The target is a biotin-dependent carboxyltransferase family protein from Pseudomonadota.

Target sequence: MITVLDTPAFSTLQDLGRHGLRRHGIGHAGAMDTLALRAGNILLGNPESAAAIETALGGLTLRFERDSSFCITGALYQAELDGAAVHSYWRYPVRKGQTLRLIRAVQGMYGYVCIRGGFAVEEVLGSRSTDAKAQFGGWHGRALQAGDILPLGSSQASPQSRIGIAPIGFTHRIHAVISS

Starting minibinder: DDISKEFSPEEISSDLDYSAIVFAIYSEEGDYQLLVYIDDEDDDEFDVTLKINGEEYEAKKRSDGFYENEPVIKDLQSVELYVDGKLVLVIKRN

Co-folded model of the target and the binder:
Amino acid sequence: MITVLDTPAFSTLQDLGRHGLRRHGIGHAGAMDTLALRAGNILLGNPESAAAIETALGGLTLRFERDSSFCITGALYQAELDGAAVHSYWRYPVRKGQTLRLIRAVQGMYGYVCIRGGFAVEEVLGSRSTDAKAQFGGWHGRALQAGDILPLGSSQASPQSRIGIAPIGFTHRIHAVISS
Amino acid sequence: DDISKEFSPEEISSDLDYSAIVFAIYSEEGDYQLLVYIDDEDDDEFDVTLKINGEEYEAKKRSDGFYENEPVIKDLQSVELYVDGKLVLVIKRN
Repeated sequence: MITVLDTPAFSTLQDLGRHGLRRHGIGHAGAMDTLALRAGNILLGNPESAAAIETALGGLTLRFERDSSFCITGALYQAELDGAAVHSYWRYPVRKGQTLRLIRAVQGMYGYVCIRGGFAVEEVLGSRSTDAKAQFGGWHGRALQAGDILPLGSSQASPQSRIGIAPIGFTHRIHAVISS
Repeated sequence: DDISKEFSPEEISSDLDYSAIVFAIYSEEGDYQLLVYIDDEDDDEFDVTLKINGEEYEAKKRSDGFYENEPVIKDLQSVELYVDGKLVLVIKRN
């Protein structure tokens, strides 16, 4: 369980989205920055399809209701765990009762709060992503608000070590240009 | 800190039917583990080799689709990525 204490920012649950349903008038939804979501899930040992909180620019405050691990990916945030600074793209252990504050984005637009085990919300049409416009999926088909209590997925005991992740090199696929 | 700035990647092969990304997972003590993600249309399995600090390692595909280099690297200086025997990426520490 994670309690949303405050979310001035627009925050939603997102995974990789709904694939193959556009012919039925159903939008894809999903993370705006799929690489950031994947990096967070790798860092936590989650399935790549695990949902995270996507939050835009502003603040987000969460209380952990059990021991866990988390990371912040995507946009770089000024963030604190019980007043101690935490850095984007690092995994941190967290204990029950601790409060994570994403104060503001300092670079980029969309941040991802990834939690070990992901979020145990219902899959709707094969995804845990929020479609806020169509009002379905994720957490009650809407953005998160103060007082929301989000269920966490099951996981093995969280590692206590701090580790970071970074892409150090990549190639480009010419096929994407041709297949547009 | 963003350690990606400590490395200078050079794409060797162009016009690939896939994209490849090398991730470094690292500790505060400077221990490294490398993962490779390959995004292709056909979800093929590739023969992935990493030449790390001049030594060759086979990266094994995990059940989640990532290719993992098992050994922990204590002092990461260089990486060459080979996919199906073709050199596609060279990464050097600044």

Nothing here rests on binding measurements; every structure and outcome is a prediction.

## Round 1: S4L

S4L changed a binder loop serine that grazed target A166 and P167. The predicted outcome was a complex of about the same stability. The leucine settled against both residues, but burying a little more surface near the chain's end apparently mattered little. The starting design remained the incumbent, the best design so far.

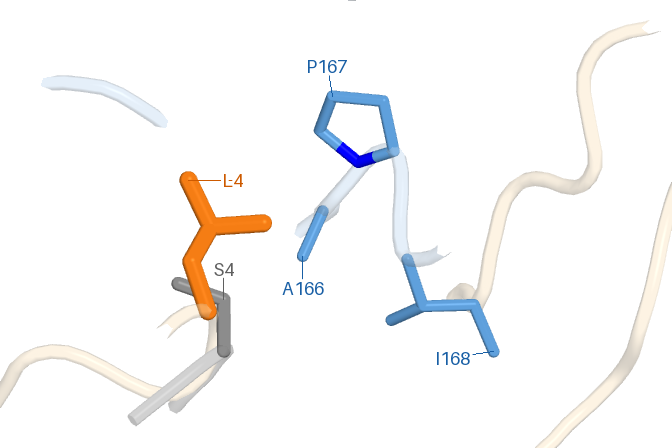
S4L beside target A166, P167 and I168, with the old side chain gray, the new one orange and target residues blue. The close-ups each come from a single predicted structure, whose polar contacts are dashed; the discussion ignores those that don't recur across predictions.

## Round 2: L16F/I91H

In the binder, loop residue L16 rested on target T171, and I91 in strand 8 lay against target I168 and G169. Taken together, L16F/I91H appeared to strongly disfavor predicted binding, and the pair was dropped. F16 only brushed T171, while H91 kept the isoleucine's partners. A polar histidine may suit the greasy I168 poorly, but either edit could have been responsible.

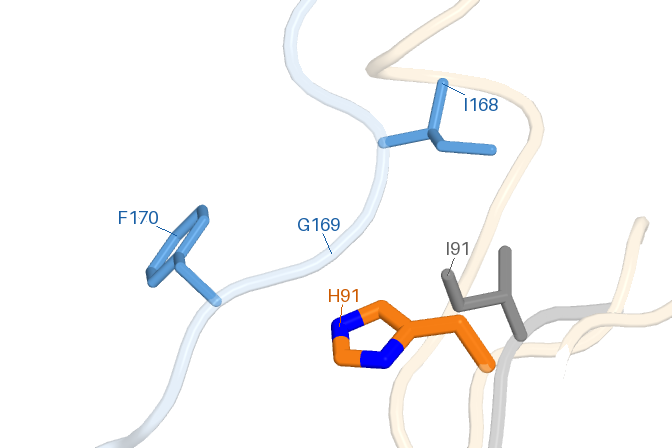
I91H beside target I168, G169 and F170.

## Round 3: Y26E/V88Y

Binder Y26, in strand 2, pressed against target W90, G164 and I165, and its backbone hydrogen-bonded to that of G164. Binder V88, in strand 8, touched target T171. Adding Y26E/V88Y was predicted to make binding much weaker, so the incumbent stayed. The variant could not be placed reliably on the target. Trading an aromatic ring for a charge beside W90 is a plausible cause, though the edits were not separated.

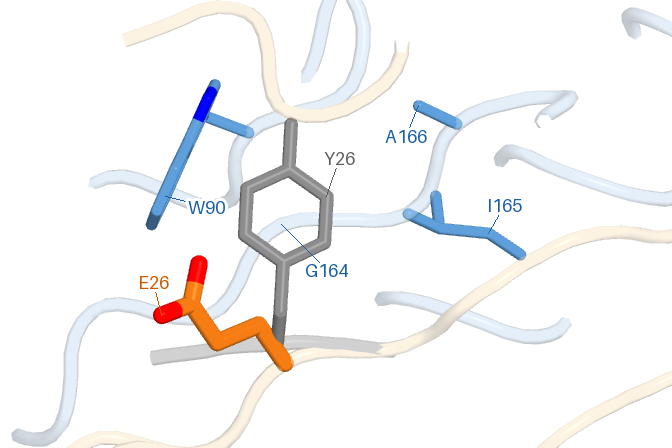
Y26E beside target W90, G164, I165 and A166.

## Round 4: L34H

L34H replaced a leucine in binder strand 3 that only just reached target I168. The computed outcome was an essentially unchanged complex, and the edit was not kept. Histidine made the same glancing contact, suggesting that this position contributed little to the interface.

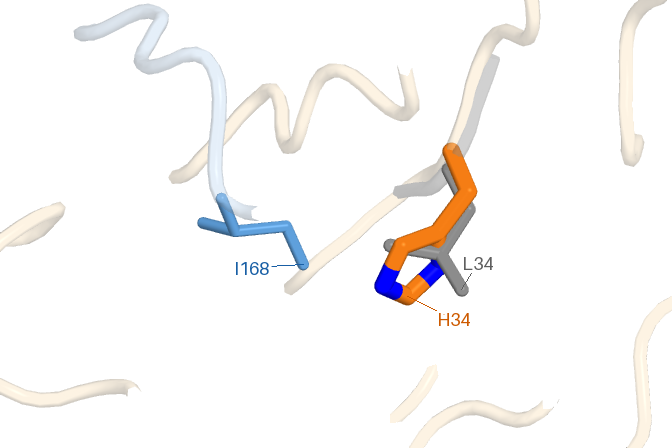
L34H near target I168.

## Round 5: A20R/I25M

Both edits fell in binder strand 2, where A20 hydrogen-bonded through its backbone to target T171, and I25 nestled against target I163 and I165. As a pair, A20R/I25M appeared to disfavor modelled binding heavily and was discarded. No trustworthy bound arrangement emerged. A long arginine may have crowded the closely paired backbones, although the methionine could also have fitted badly.

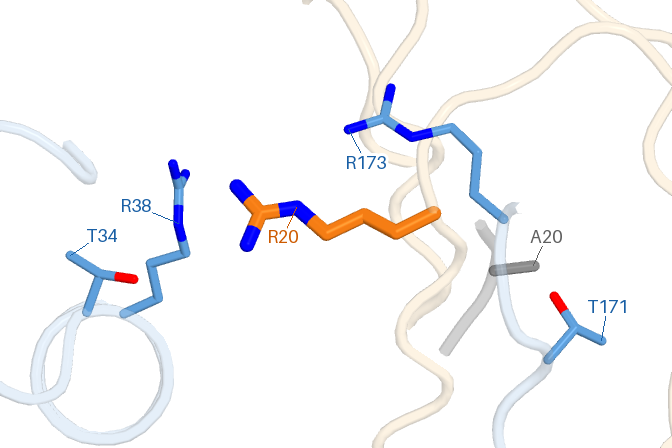
A20R laid onto the incumbent's pose, near target T34, R38, T171 and R173.

## Round 6: L16R/Y18H

In a binder loop, L16 leaned on target T171, while Y18 skimmed target T171, H172 and R173. Adding L16R/Y18H was expected to make binding no different, and the incumbent held. R16 left T171 and grazed target I174, and H18 kept the tyrosine's light contacts. The leucine's packing therefore seemed dispensable.

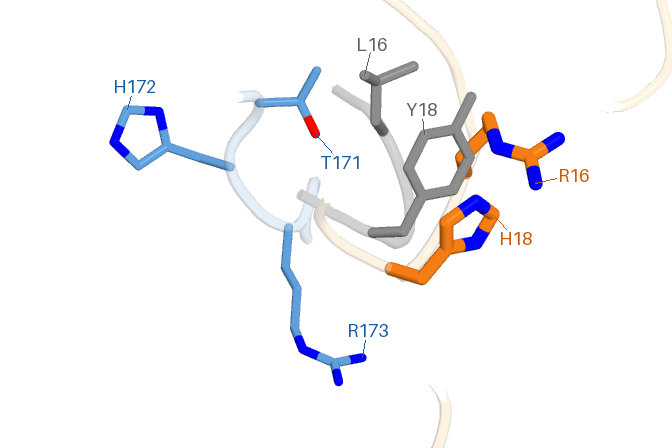
L16R/Y18H near target T171, H172 and R173.

## Round 7: E6L/Y26P

E6L/Y26P changed a binder loop glutamate with no lasting target contact, along with the tyrosine that lay on target W90 and paired with G164. The predicted outcome was a severely destabilized complex, and neither edit was kept. The binder's placement became uncertain. Proline is the likelier culprit, since it lacks the backbone NH used in strand pairing and has no aromatic ring, but it was not tested alone.

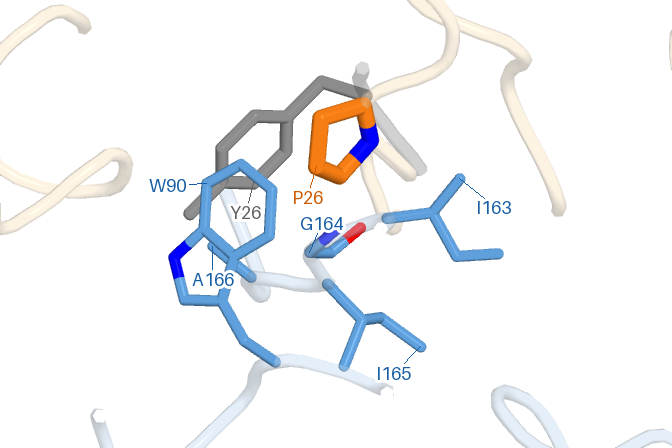
Y26P laid onto the incumbent's pose, near target W90 and I163 through A166.

## Round 8: V22N

Binder V22, in the middle of strand 2, formed backbone hydrogen bonds with target I168 and G169 and packed against I168. Taken on its own, V22N appeared to disfavor predicted binding sharply and was rejected. The variant had no dependable bound position. Valine is branched, nonpolar and comfortable in strands, so asparagine probably undermined both the packing and the backbone pairing.

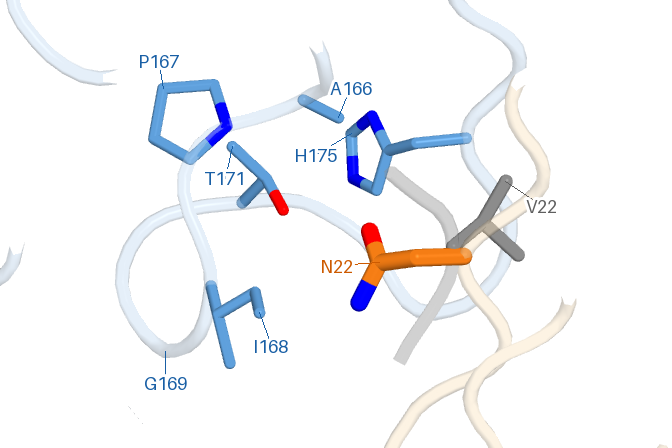
V22N near target A166 through G169, T171 and H175.

## Round 9: Y26R

Y26R altered only the binder tyrosine that covered target W90, G164 and I165. Adding it was predicted to weaken binding, and the incumbent stayed. Arginine preserved the backbone bond to G164 but gave up the packing, and binder E28 also lost touch with W90. Binder I3 gained contact with G164 and I165, which apparently could not make up for the missing ring.

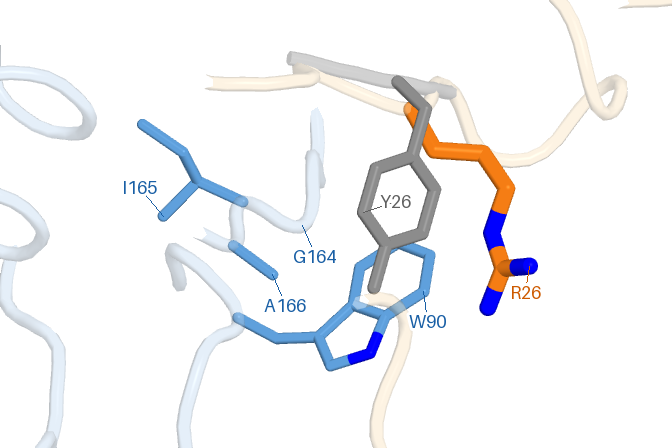
Y26R beside target W90, G164, I165 and A166.

## Round 10: V79Y/V88L

V79Y/V88L replaced two binder valines: V79 in strand 7, which brushed target I168, and V88, which sat on target T171. The modelled outcome left the complex about as stable as before, so the pair was not adopted. Y79 packed against I168 and hydrogen-bonded to its backbone. However, L88 had no steady partner, and binder P9 and E11 lost contacts along the same stretch of target. Gains and losses may have cancelled.

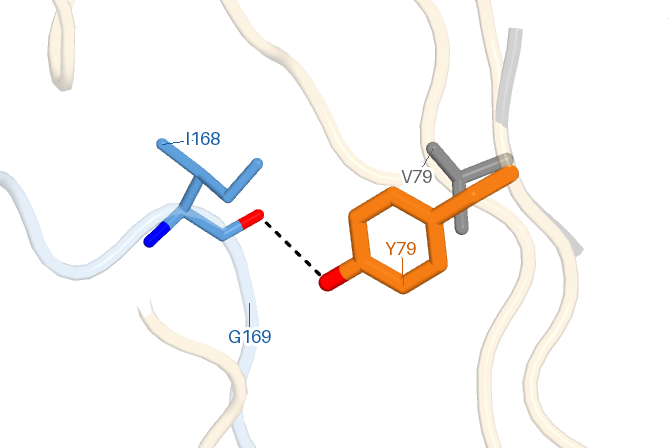
V79Y beside target I168 and G169.

## Round 11: S27N/D39E

Binder S27, at the end of strand 2, lightly touched target W90 and R162, and binder D39 in strand 3 grazed target R173. Taken together, S27N/D39E appeared to favor predicted binding, and this variant became the incumbent. N27 added only a faint contact with target I163, while E39 made no steady contact. These small shifts do not explain the gain, and neither edit can be credited alone.

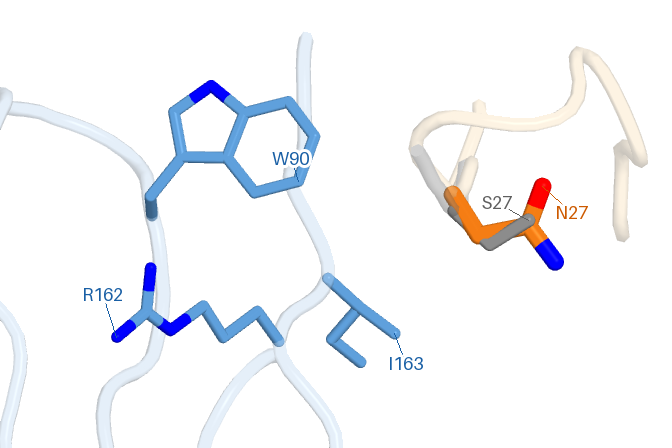
S27N near target W90, R162 and I163.

## Round 12: Y26K

In the new incumbent, binder Y26 still lay across target W90, G164 and I165. Adding Y26K was expected to make binding weaker, and it was set aside. Like arginine, lysine held the backbone bond but lost the packing, and binder E28 again parted from W90. A flexible, charged chain seemed a poor substitute for a flat ring beside tryptophan.

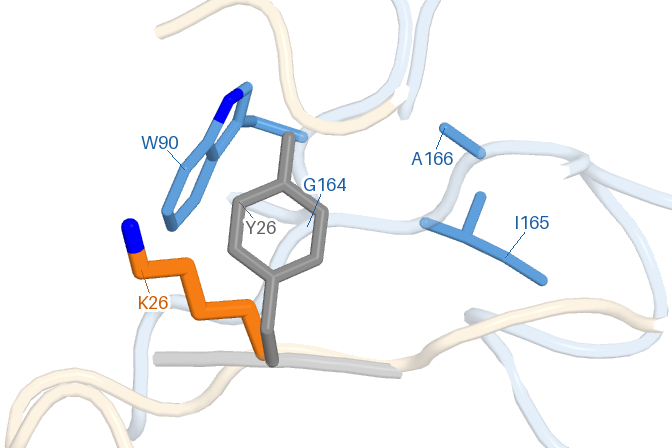
Y26K beside target W90, G164, I165 and A166.

## Round 13: Y26F

Y26F removed just the hydroxyl from the binder ring that touched target W90, G164 and I165. The predicted outcome was a much more stable complex, making this the incumbent. Phenylalanine kept the tyrosine's packing partners and backbone bond.

Elsewhere, binder S4 gained a hydrogen bond to the backbone of target P167, and binder Y37 and R62 came against target L35 and I42, respectively. Binder F23 and I25 each lost some packing. The hydroxyl may have been costly to bury in this largely nonpolar spot, and removing it may have let the binder seat better.

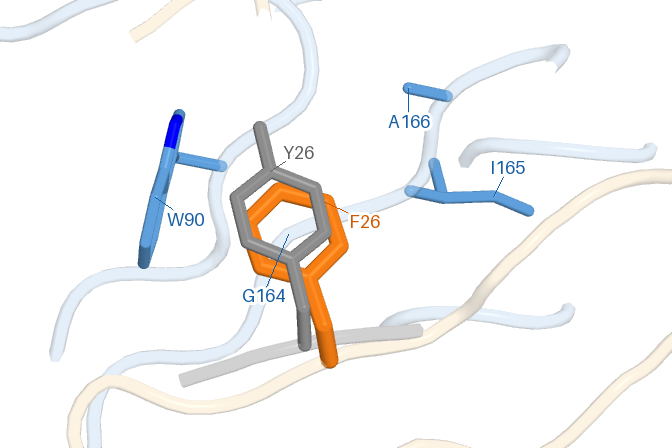
Y26F beside target W90, G164, I165 and A166.

## Round 14: S19L/R62Y

Binder S19, at the start of strand 2, skimmed target T171, R173 and I174. Binder R62, in strand 5, rested on target I42 and formed a salt bridge with target E48. In combination, S19L/R62Y appeared to disfavor computed binding and was not kept. L19 made only light contacts, and Y62 retained I42 but lost the salt bridge. That missing charge pair is a reasonable explanation, though the leucine may have contributed.

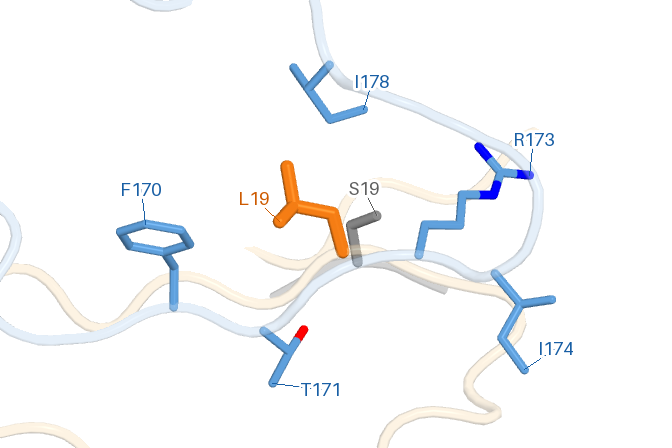
S19L near target F170, T171, R173, I174 and I178.

## Round 15: S19E/F26Y

S19E/F26Y changed the same binder serine near target R173 and restored the hydroxyl on the ring against target W90. Adding the pair was predicted to make binding far weaker, so the incumbent stood.

E19 formed a salt bridge with R173, hydrogen-bonded to target T171 and packed against R173 and target I174. Y26 kept the ring's contacts, but binder S4 lost its bond to target P167, and binder R62 left target I42 and E48. Round 13 points to the tyrosine as the likely cause, and S19E was never tested alone. Attractive new contacts did not guarantee a better design.

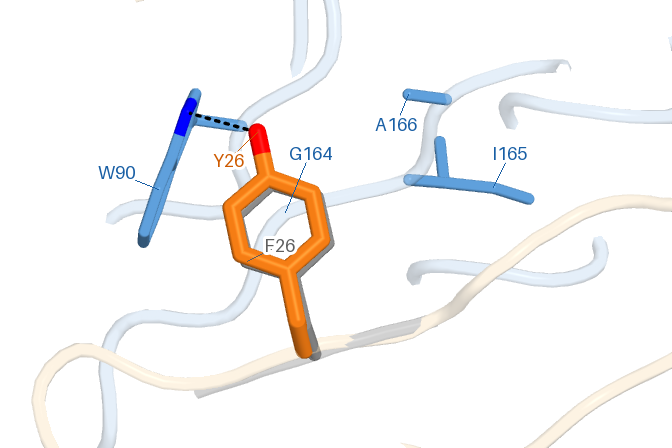
F26Y beside target W90, G164, I165 and A166.

## What the target wants

The best design carried Y26F/S27N/D39E. It was predicted to bind far better than the start, with a confidently modelled interface.

Final sequence: DDISKEFSPEEISSDLDYSAIVFAIFNEEGDYQLLVYIEDEDDDEFDVTLKINGEEYEAKKRSDGFYENEPVIKDLQSVELYVDGKLVLVIKRN

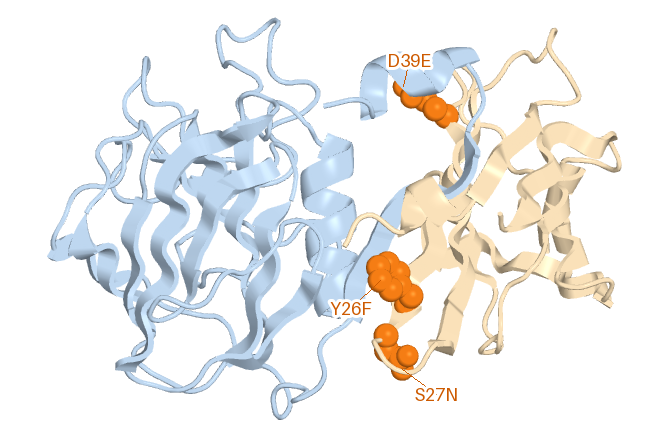
The final complex, with the target pale blue, the binder pale orange and the side chains of Y26F/S27N/D39E as orange spheres.

The predictions favor a binder whose residues 20 to 26 pair, backbone to backbone, with target G164 through T171. That strand carried nonpolar side chains: a small A20, I21 against target F170, V22 and A24 against target I168, and F23 and I25 against target I165. Position 26 did best with a plain aromatic ring beside target W90, phenylalanine well ahead of tyrosine.

Around that strand, the predictions favor N27 and E39 as a pair. Less certainly, they favor a positive residue at binder position 62 facing target E48, and a hydrophobic one at 91 facing target I168. The edits tried at binder positions 4, 18, 34 and 79 came with little net change.

The predictions argue against a charge at binder position 26 or a polar asparagine at 22. Judging from paired edits, proline at 26 and a bulky residue at 20 are probably also best avoided.